# Nanobody changes and their predicted effects on binding to acylphosphatase

The target is acylphosphatase: MSYCRATIKCYGLVQGVGYRYYCNRSALAIGLTGWVKNCSDSTVELVVEGKRNNIEIILEELKIGPSSANVTKIDIKWGEYKNEFNGFEVRF

The starting nanobody, numbered sequentially along the chain: QVQLQESGGGSVQAGGSLRLSCVASGSISSIIFTDWYRQAPGKQRELVAGITDNGRTLYGDFVKGRFTISRDNAKNTVYLQMDSLKPEDTAVYYCAAGAIFGGGIEYPYWGHGTQVTVSS

Structure prediction before any mutation:
Amino acid sequence: MSYCRATIKCYGLVQGVGYRYYCNRSALAIGLTGWVKNCSDSTVELVVEGKRNNIEIILEELKIGPSSANVTKIDIKWGEYKNEFNGFEVRF
Amino acid sequence: QVQLQESGGGSVQAGGSLRLSCVASGSISSIIFTDWYRQAPGKQRELVAGITDNGRTLYGDFVKGRFTISRDNAKNTVYLQMDSLKPEDTAVYYCAAGAIFGGGIEYPYWGHGTQVTVSS
């Protein structure tokens, strides 16, 4: 299973609804590293690294989110694994 | 505000079972998920299992089907059924809740923890 990197941008009602914490707990459970943050354009951005299959799993979780969120679109940019991160964190 | 109280910890021999309980009180309608974490001495806290307000479950990779999370809405209680326990499961187990309030404010709330000890 090859290791990959993805930059992910999530659109919709995704800020102020617990979405970053949902992303963080999902990444920790699945075994991904990286970060998640709120953006000034009202989106949420993630950078994740890990096994390709595990990134596919978190993408399904990101489409759902907590019940208070309404995710309308997700953009994904795949890239090369850099082993850049030691864990997963919420950035501000 | 949300308060969480864990119970059900204790000592058990390897291969045994325990059921942990996390009772929520206060602004419980604000809770969007409830998770169990654990922390062994000298180790980082790790996610064991989680359940959303609509019943979706999530498990840490090391669980491998040995633990089951569930919720009883009538009692505002989340359970962690722990079967086939191993000495490496020895840790303090914490209940945590993600909650949001009217302004979209997000808070992780934590219980005080309950000790689980598994002897070989």

Every structure and every effect on binding described here is computed rather than measured.

## Asp53Tyr

Asp53, in the nanobody's CDR2 loop, hydrogen-bonds to target Ser67. With tyrosine in its place, the mutant is predicted to bind far more weakly, and the parent sequence stays. No reliable bound structure emerges, possibly because the large ring cannot fit where a short polar side chain meets the target loop.

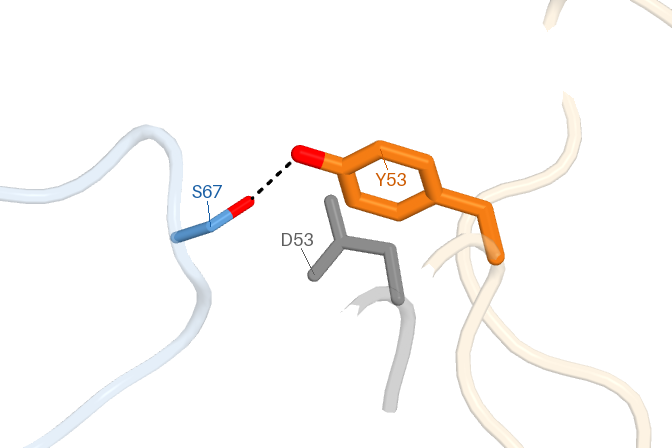
Asp53Tyr beside target Ser67, with the old side chain in gray, the new one in orange and the target in blue. Dashes in these pictures mark polar contacts in a single prediction; the discussion ignores those that don't recur across predictions.

## Pro108Glu

This change puts glutamate at Pro108 in CDR3, which only grazes target Tyr21. The predicted effect is about neutral, and the change is not kept. Glutamate makes the same marginal contact, which suggests that neither side chain makes much use of the aromatic ring.

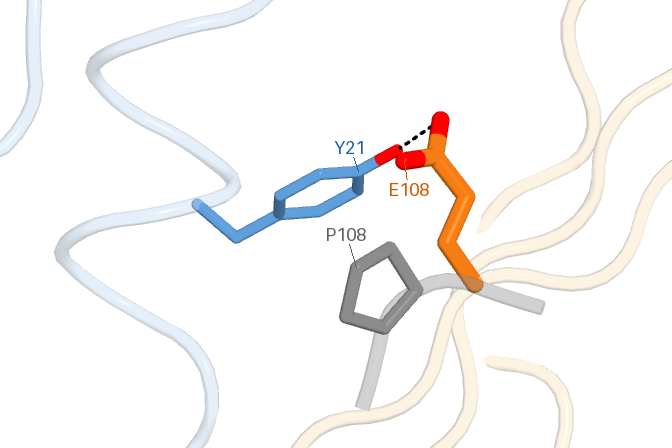
Pro108Glu next to target Tyr21.

## Ile32Leu/Arg56Leu/Leu58Arg

Ile32 in CDR1 rests against target Pro66. In CDR2, Arg56 forms a salt bridge with target Glu61 and lies against target Ile64, while Leu58 covers target Arg25 and Ala29. Changing all three makes the modelled interaction much weaker, so the parent sequence is retained. The mutant has no dependable placement on the target. An arginine at 58 could repel target Arg25, but the changes cannot be judged separately.

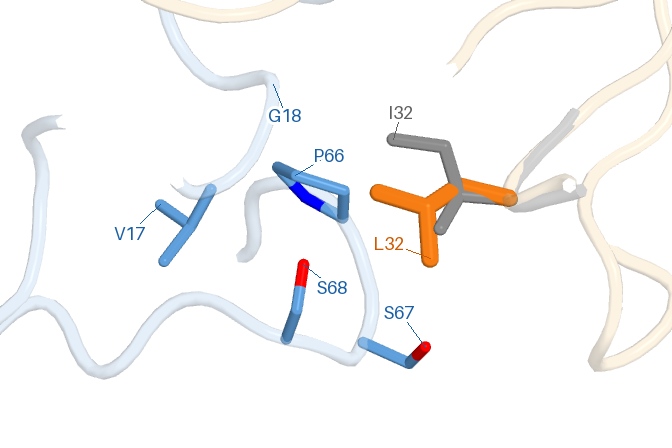
Ile32Leu overlaid on the parent's pose, near target Val17, Pro66 and Ser67.

## Phe101Gly

Glycine replaces Phe101, a CDR3 residue with no persistent target contact. Predicted binding is essentially unchanged, and the parent sequence stays. Glycine makes no steady contact either, although nanobody Glu106 now leans on target Tyr21. The phenyl ring appears to contribute little to the interface.

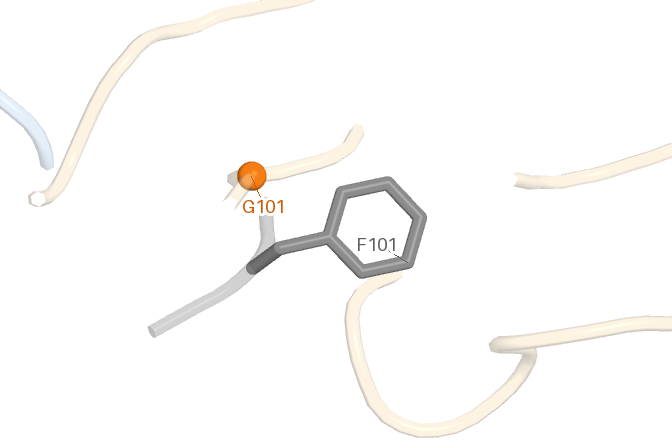
Phe101Gly, with no target residue near enough to be drawn.

## Gly50Thr/Asp53Asn/Arg56Val

All three positions are in CDR2: Gly50 brushes target Arg25, Asp53 bonds to target Ser67, and Arg56 meets target Glu61 and Ile64. The predicted effect is strongly negative, and the mutant is dropped. Its bound arrangement is uncertain. Crowding at 50, loss of charge at 53 and a shorter reach at 56 are all possible causes.

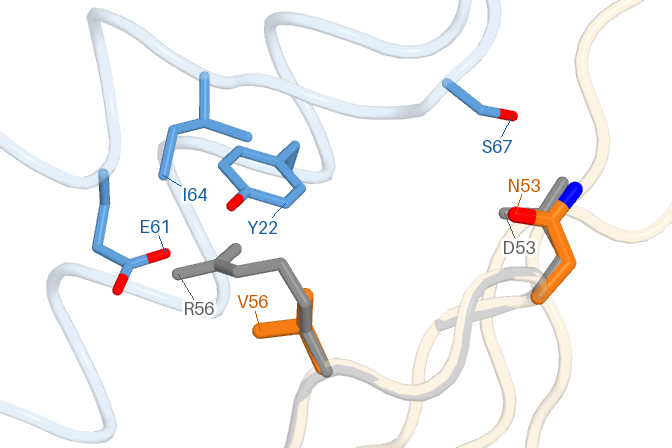
Arg56Val and Asp53Asn superimposed on the parent's pose, with target Tyr22, Glu61, Ile64 and Ser67.

## Arg56Ile

Here isoleucine alone replaces nanobody Arg56, the partner of target Glu61 and Ile64. The modelled interaction gets much weaker, so arginine stays. No convincing complex is predicted. A short, branched hydrocarbon probably cannot stand in for arginine's length and polar tip, which also fits the mutants carrying leucine or valine here.

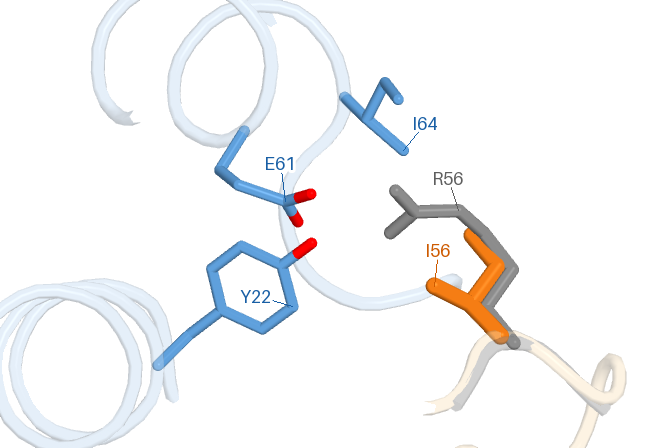
Arg56Ile placed on the parent's pose, among target Tyr22, Glu61 and Ile64.

## Leu58Gly

Nanobody Leu58 lies against Arg25 and Ala29 on a target helix, and glycine removes its side chain. This mutant is predicted to bind much more weakly and is set aside. It finds no well-defined position on the target, plausibly because leucine's nonpolar cover for the alanine and the arginine's carbon chain is gone.

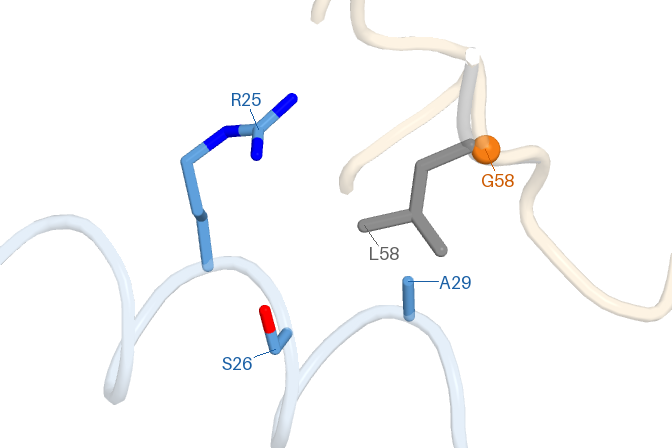
Leu58Gly overlaid on the parent's pose, facing target Arg25, Ser26 and Ala29.

## Asn54Asp/Glu106Thr/Pro108Leu

Asn54 in CDR2 and Glu106 in CDR3 have no steady target contacts, and Pro108 just reaches target Tyr21. Together the changes have a positive predicted effect, and this mutant becomes the parent sequence.

Thr106 and Leu108 both settle against target Tyr21, while Asp54 lightly touches target Ser67. Nanobody Arg56 trades its contacts with target Glu61 and Ile64 for a hydrogen bond to the backbone of target Gly65, so its salt bridge appears dispensable. Better burial of the tyrosine ring may explain the gain, but no single change can take the credit.

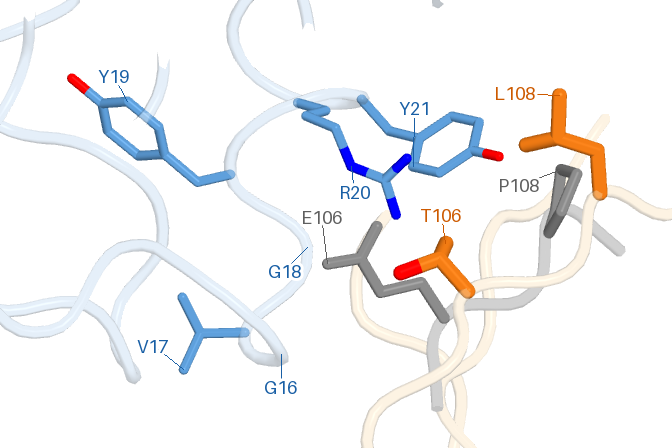
Glu106Thr and Pro108Leu along the target stretch from Gly16 to Tyr21.

## Phe33Trp

Phe33 in CDR1 sits against target Tyr21 and Arg25. Enlarging it to tryptophan weakens the modelled interaction, and phenylalanine is kept. Trp33 retains those partners and adds target Tyr22, while nanobody Arg56 regains target Ile64. These added contacts do not explain the loss.

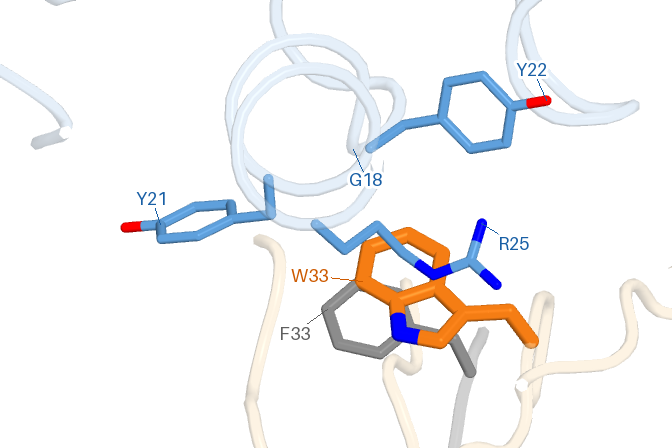
Phe33Trp with target Gly18, Tyr21, Tyr22 and Arg25.

## Asp53Tyr/Ile100Ser/Gly104Asp

Nanobody Asp53 bonds to target Ser67; in CDR3, Ile100 presses on target Val17 and Gly104 skims target Gly16. The predicted effect of changing them is large and negative, leaving the parent sequence in place. The complex cannot be modelled reliably. Asp53Tyr was already damaging alone and may be sufficient, so little can be concluded about the other changes.

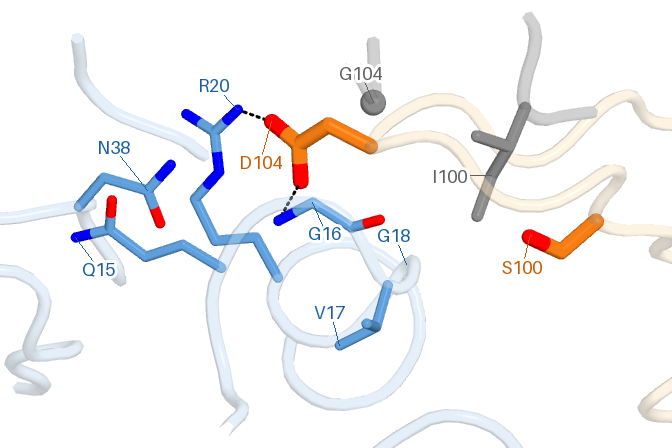
Gly104Asp and Ile100Ser near target Gln15, Gly16, Val17 and Arg20.

## Leu108Asp

Aspartate replaces nanobody Leu108, which lies on target Tyr21. The mutant is predicted to bind far more weakly, and leucine stays. No trustworthy bound structure results. The short carboxylate probably makes a poor substitute for nonpolar contact with the ring. Glutamate was tolerated in place of proline in the starting sequence, so charge alone is unlikely to be the whole reason.

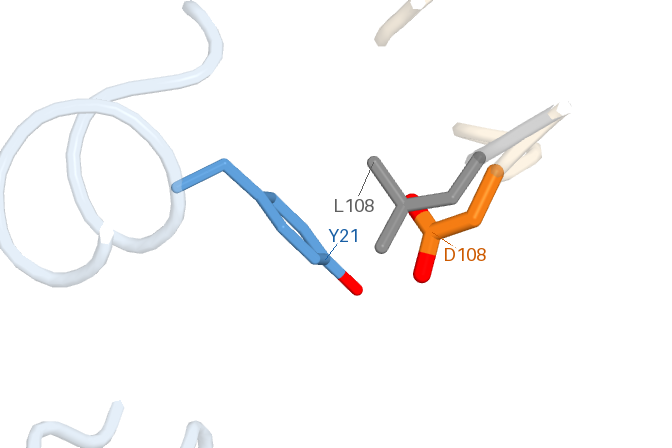
Leu108Asp superimposed on the parent's pose, beside target Tyr21.

## Phe33Tyr

This change adds a hydroxyl to nanobody Phe33, where it meets target Tyr21 and Arg25. The modelled interaction becomes far weaker, and the change is discarded. The mutant's placement is unresolved. Taken with the tryptophan result, this suggests a snug site that disfavors extra bulk or polarity.

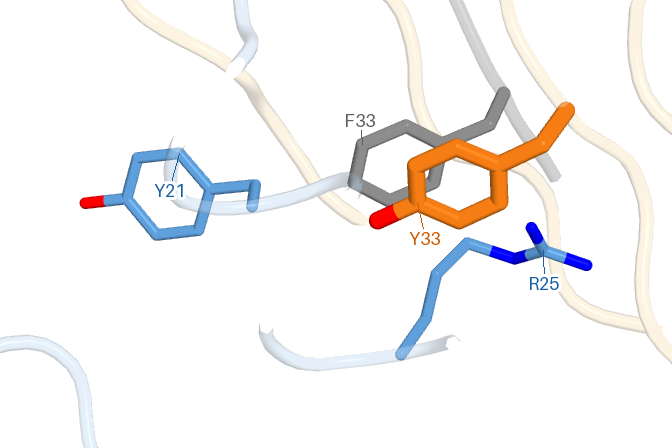
Phe33Tyr against target Tyr21 and Arg25.

## Asp54Pro

Proline replaces Asp54 in CDR2, which makes only glancing contact with target Ser67. The predicted effect is strongly negative, so aspartate remains. There is no clear binding mode, and so faint a contact hardly accounts for that. Proline restricts the backbone and may distort the loop carrying Asp53 and Arg56.

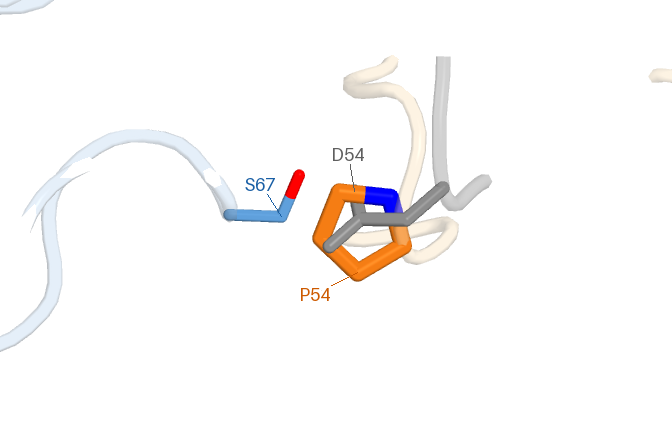
Asp54Pro near target Ser67.

## Thr106Glu

Nanobody Thr106 rests on target Tyr21, and this change restores the original glutamate. The mutant is predicted to bind much more tightly and becomes the parent sequence.

Glu106 now fits against target Gly16, Gly18 and Tyr21, hydrogen-bonds to the backbone of target Val17 and Gly18, and forms a salt bridge with target Arg20. Nanobody Ile32 also gains contact with target Gly18. Backbone NH groups beside an arginine make a natural site for a carboxylate, which likely explains the gain. The same glutamate had no steady contact at the start, so Asp54, Leu108 or both may help it reach this site.

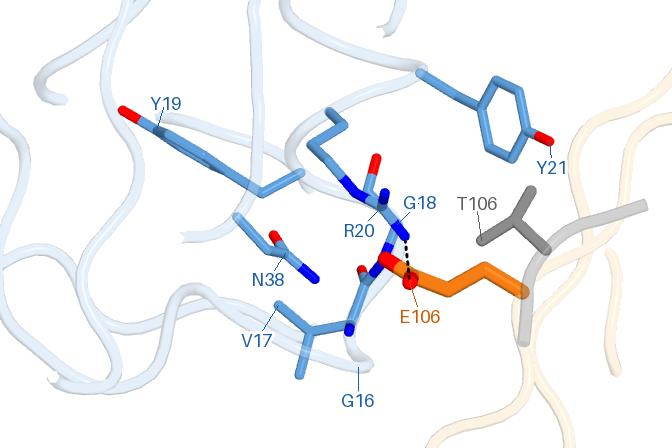
Thr106Glu with target Gly16, Val17, Gly18, Arg20 and Tyr21.

## Gly98Leu

Leucine adds a side chain at Gly98 in CDR3, which has no lasting target contact. The modelled interaction gets stronger, and the change is carried into the parent sequence.

Leu98 lies against target Tyr21, and nanobody Phe33 now also reaches target Tyr22. Meanwhile, nanobody Ile32 loses its packing against target Gly18, as does Leu108 against target Tyr21. The new leucine seems to fill space beside the ring and take over from Leu108.

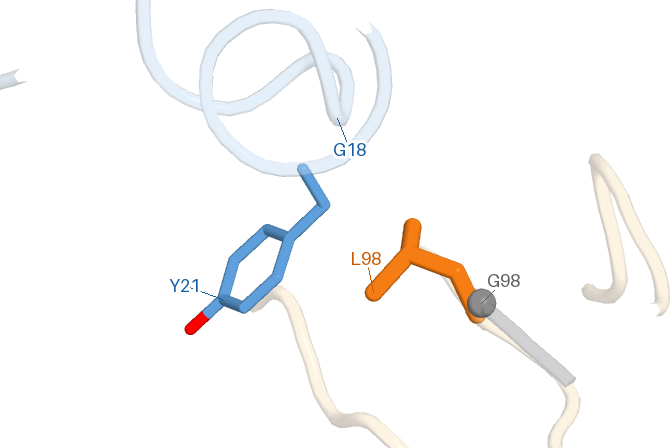
Gly98Leu beside target Gly18 and Tyr21.

## Ile32Tyr/Tyr59Pro/Leu98Ile

Nanobody Ile32 contacts target Pro66, Tyr59 in CDR2 grazes target Ala29, and Leu98 covers target Tyr21. With all three changed, the nanobody is predicted to bind far more weakly, and the parent sequence stands.

Tyr32 shifts to target Val17 and Ser68, while Ile98 stays on target Tyr21. Pro59 touches target Glu61 and hydrogen-bonds through its backbone to target Arg25. Nanobody Arg56 regains target Ile64, but Leu58 loses target Ala29 and Glu106 loses target Gly16. The interface may have shifted to a poorer fit, though the responsible change is not isolated.

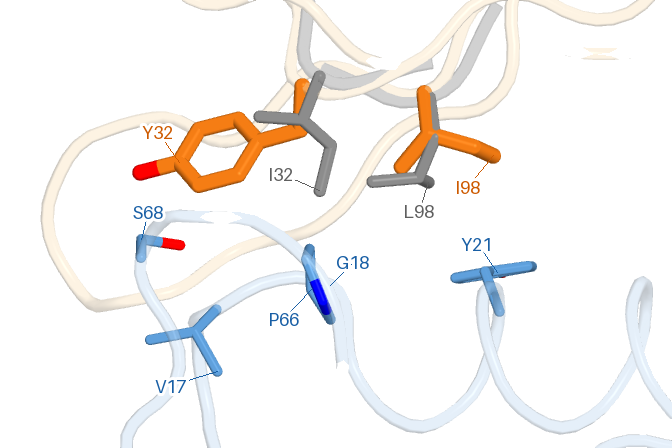
Ile32Tyr and Leu98Ile with target Val17, Tyr21, Pro66 and Ser68.

## Asp35Gly

Asp35 in CDR1 lies against target Arg25 and forms a salt bridge with it. Glycine here has a large negative predicted effect and is not adopted. No reliable complex is obtained, probably because the arginine loses its counter-charge among largely nonpolar nanobody side chains.

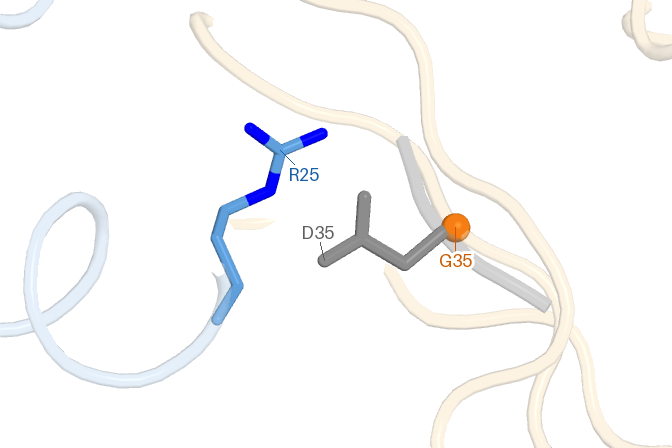
Asp35Gly laid over the parent's pose, opposite target Arg25.

## Ile32Pro/Gly50Asn/Ile100Val

Nanobody Ile32 and Ile100 rest on target Pro66 and Val17 respectively, and Gly50 scarcely meets target Arg25. The modelled interaction gets much weaker with these changes, and none is kept.

Pro32 and Val100 only skim the target loops, while Asn50 presses against target Arg25. Nanobody Tyr37 gains a hydrogen bond to that arginine and Leu98 reaches target Gly18, but Leu47 and Glu106 lose their packing against target Ala29 and Gly18 respectively. Looser contact from the smaller side chains and crowding at 50 could both contribute.

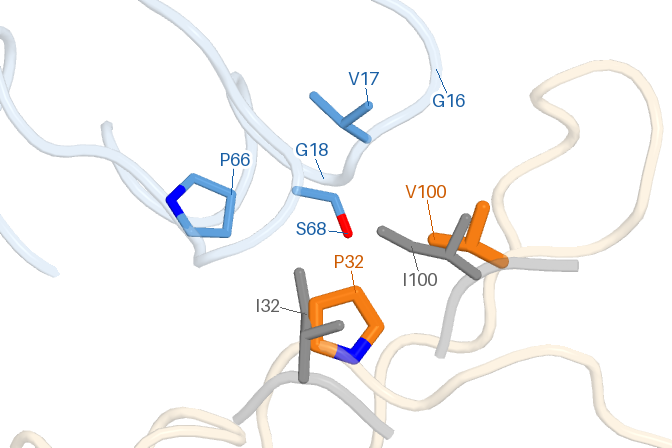
Ile100Val and Ile32Pro near target Gly16, Val17, Gly18 and Pro66.

## Asn54Asp/Gly98Leu/Pro108Leu

The best design overall carries these changes and is predicted to bind far more tightly than the starting nanobody, with a confidently modelled interface.

Its sequence is: QVQLQESGGGSVQAGGSLRLSCVASGSISSIIFTDWYRQAPGKQRELVAGITDDGRTLYGDFVKGRFTISRDNAKNTVYLQMDSLKPEDTAVYYCAALAIFGGGIEYLYWGHGTQVTVSS

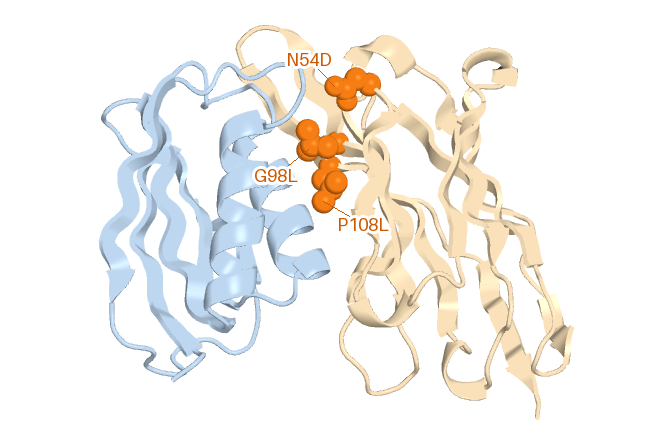
The whole final complex, with the target in pale blue, the nanobody in pale orange and the side chains from Asn54Asp/Gly98Leu/Pro108Leu as orange spheres.

Along the target helix from Tyr21 to Ala29, the predictions favor nonpolar side chains around a charge pair. Nanobody Phe33 supplies a plain aromatic ring against target Tyr21, Tyr22 and Arg25, and Leu98 adds aliphatic cover for target Tyr21. Leu58 covers target Arg25 and Ala29, framework Leu47 meets target Leu28 and Ala29, and Asp35 provides the acid for target Arg25. Leucine is also favored over aspartate at nanobody position 108, although it no longer packs against the target in the final model.

At the target loops, the predictions favor well-placed polar groups: Glu106 for target Arg20 and the Gly18 backbone, Asp53 for target Ser67, and the long Arg56, which in the final model hydrogen-bonds to target Tyr22 and the Gly65 backbone. Nanobody Ile32 and Ile100 add nonpolar contact with target Pro66 and Val17, though neither is changed alone.

The predictions argue against a larger or more polar ring at nanobody position 33, glycine at 35 or 58, tyrosine at 53, proline at 54 and a short hydrophobic side chain at 56.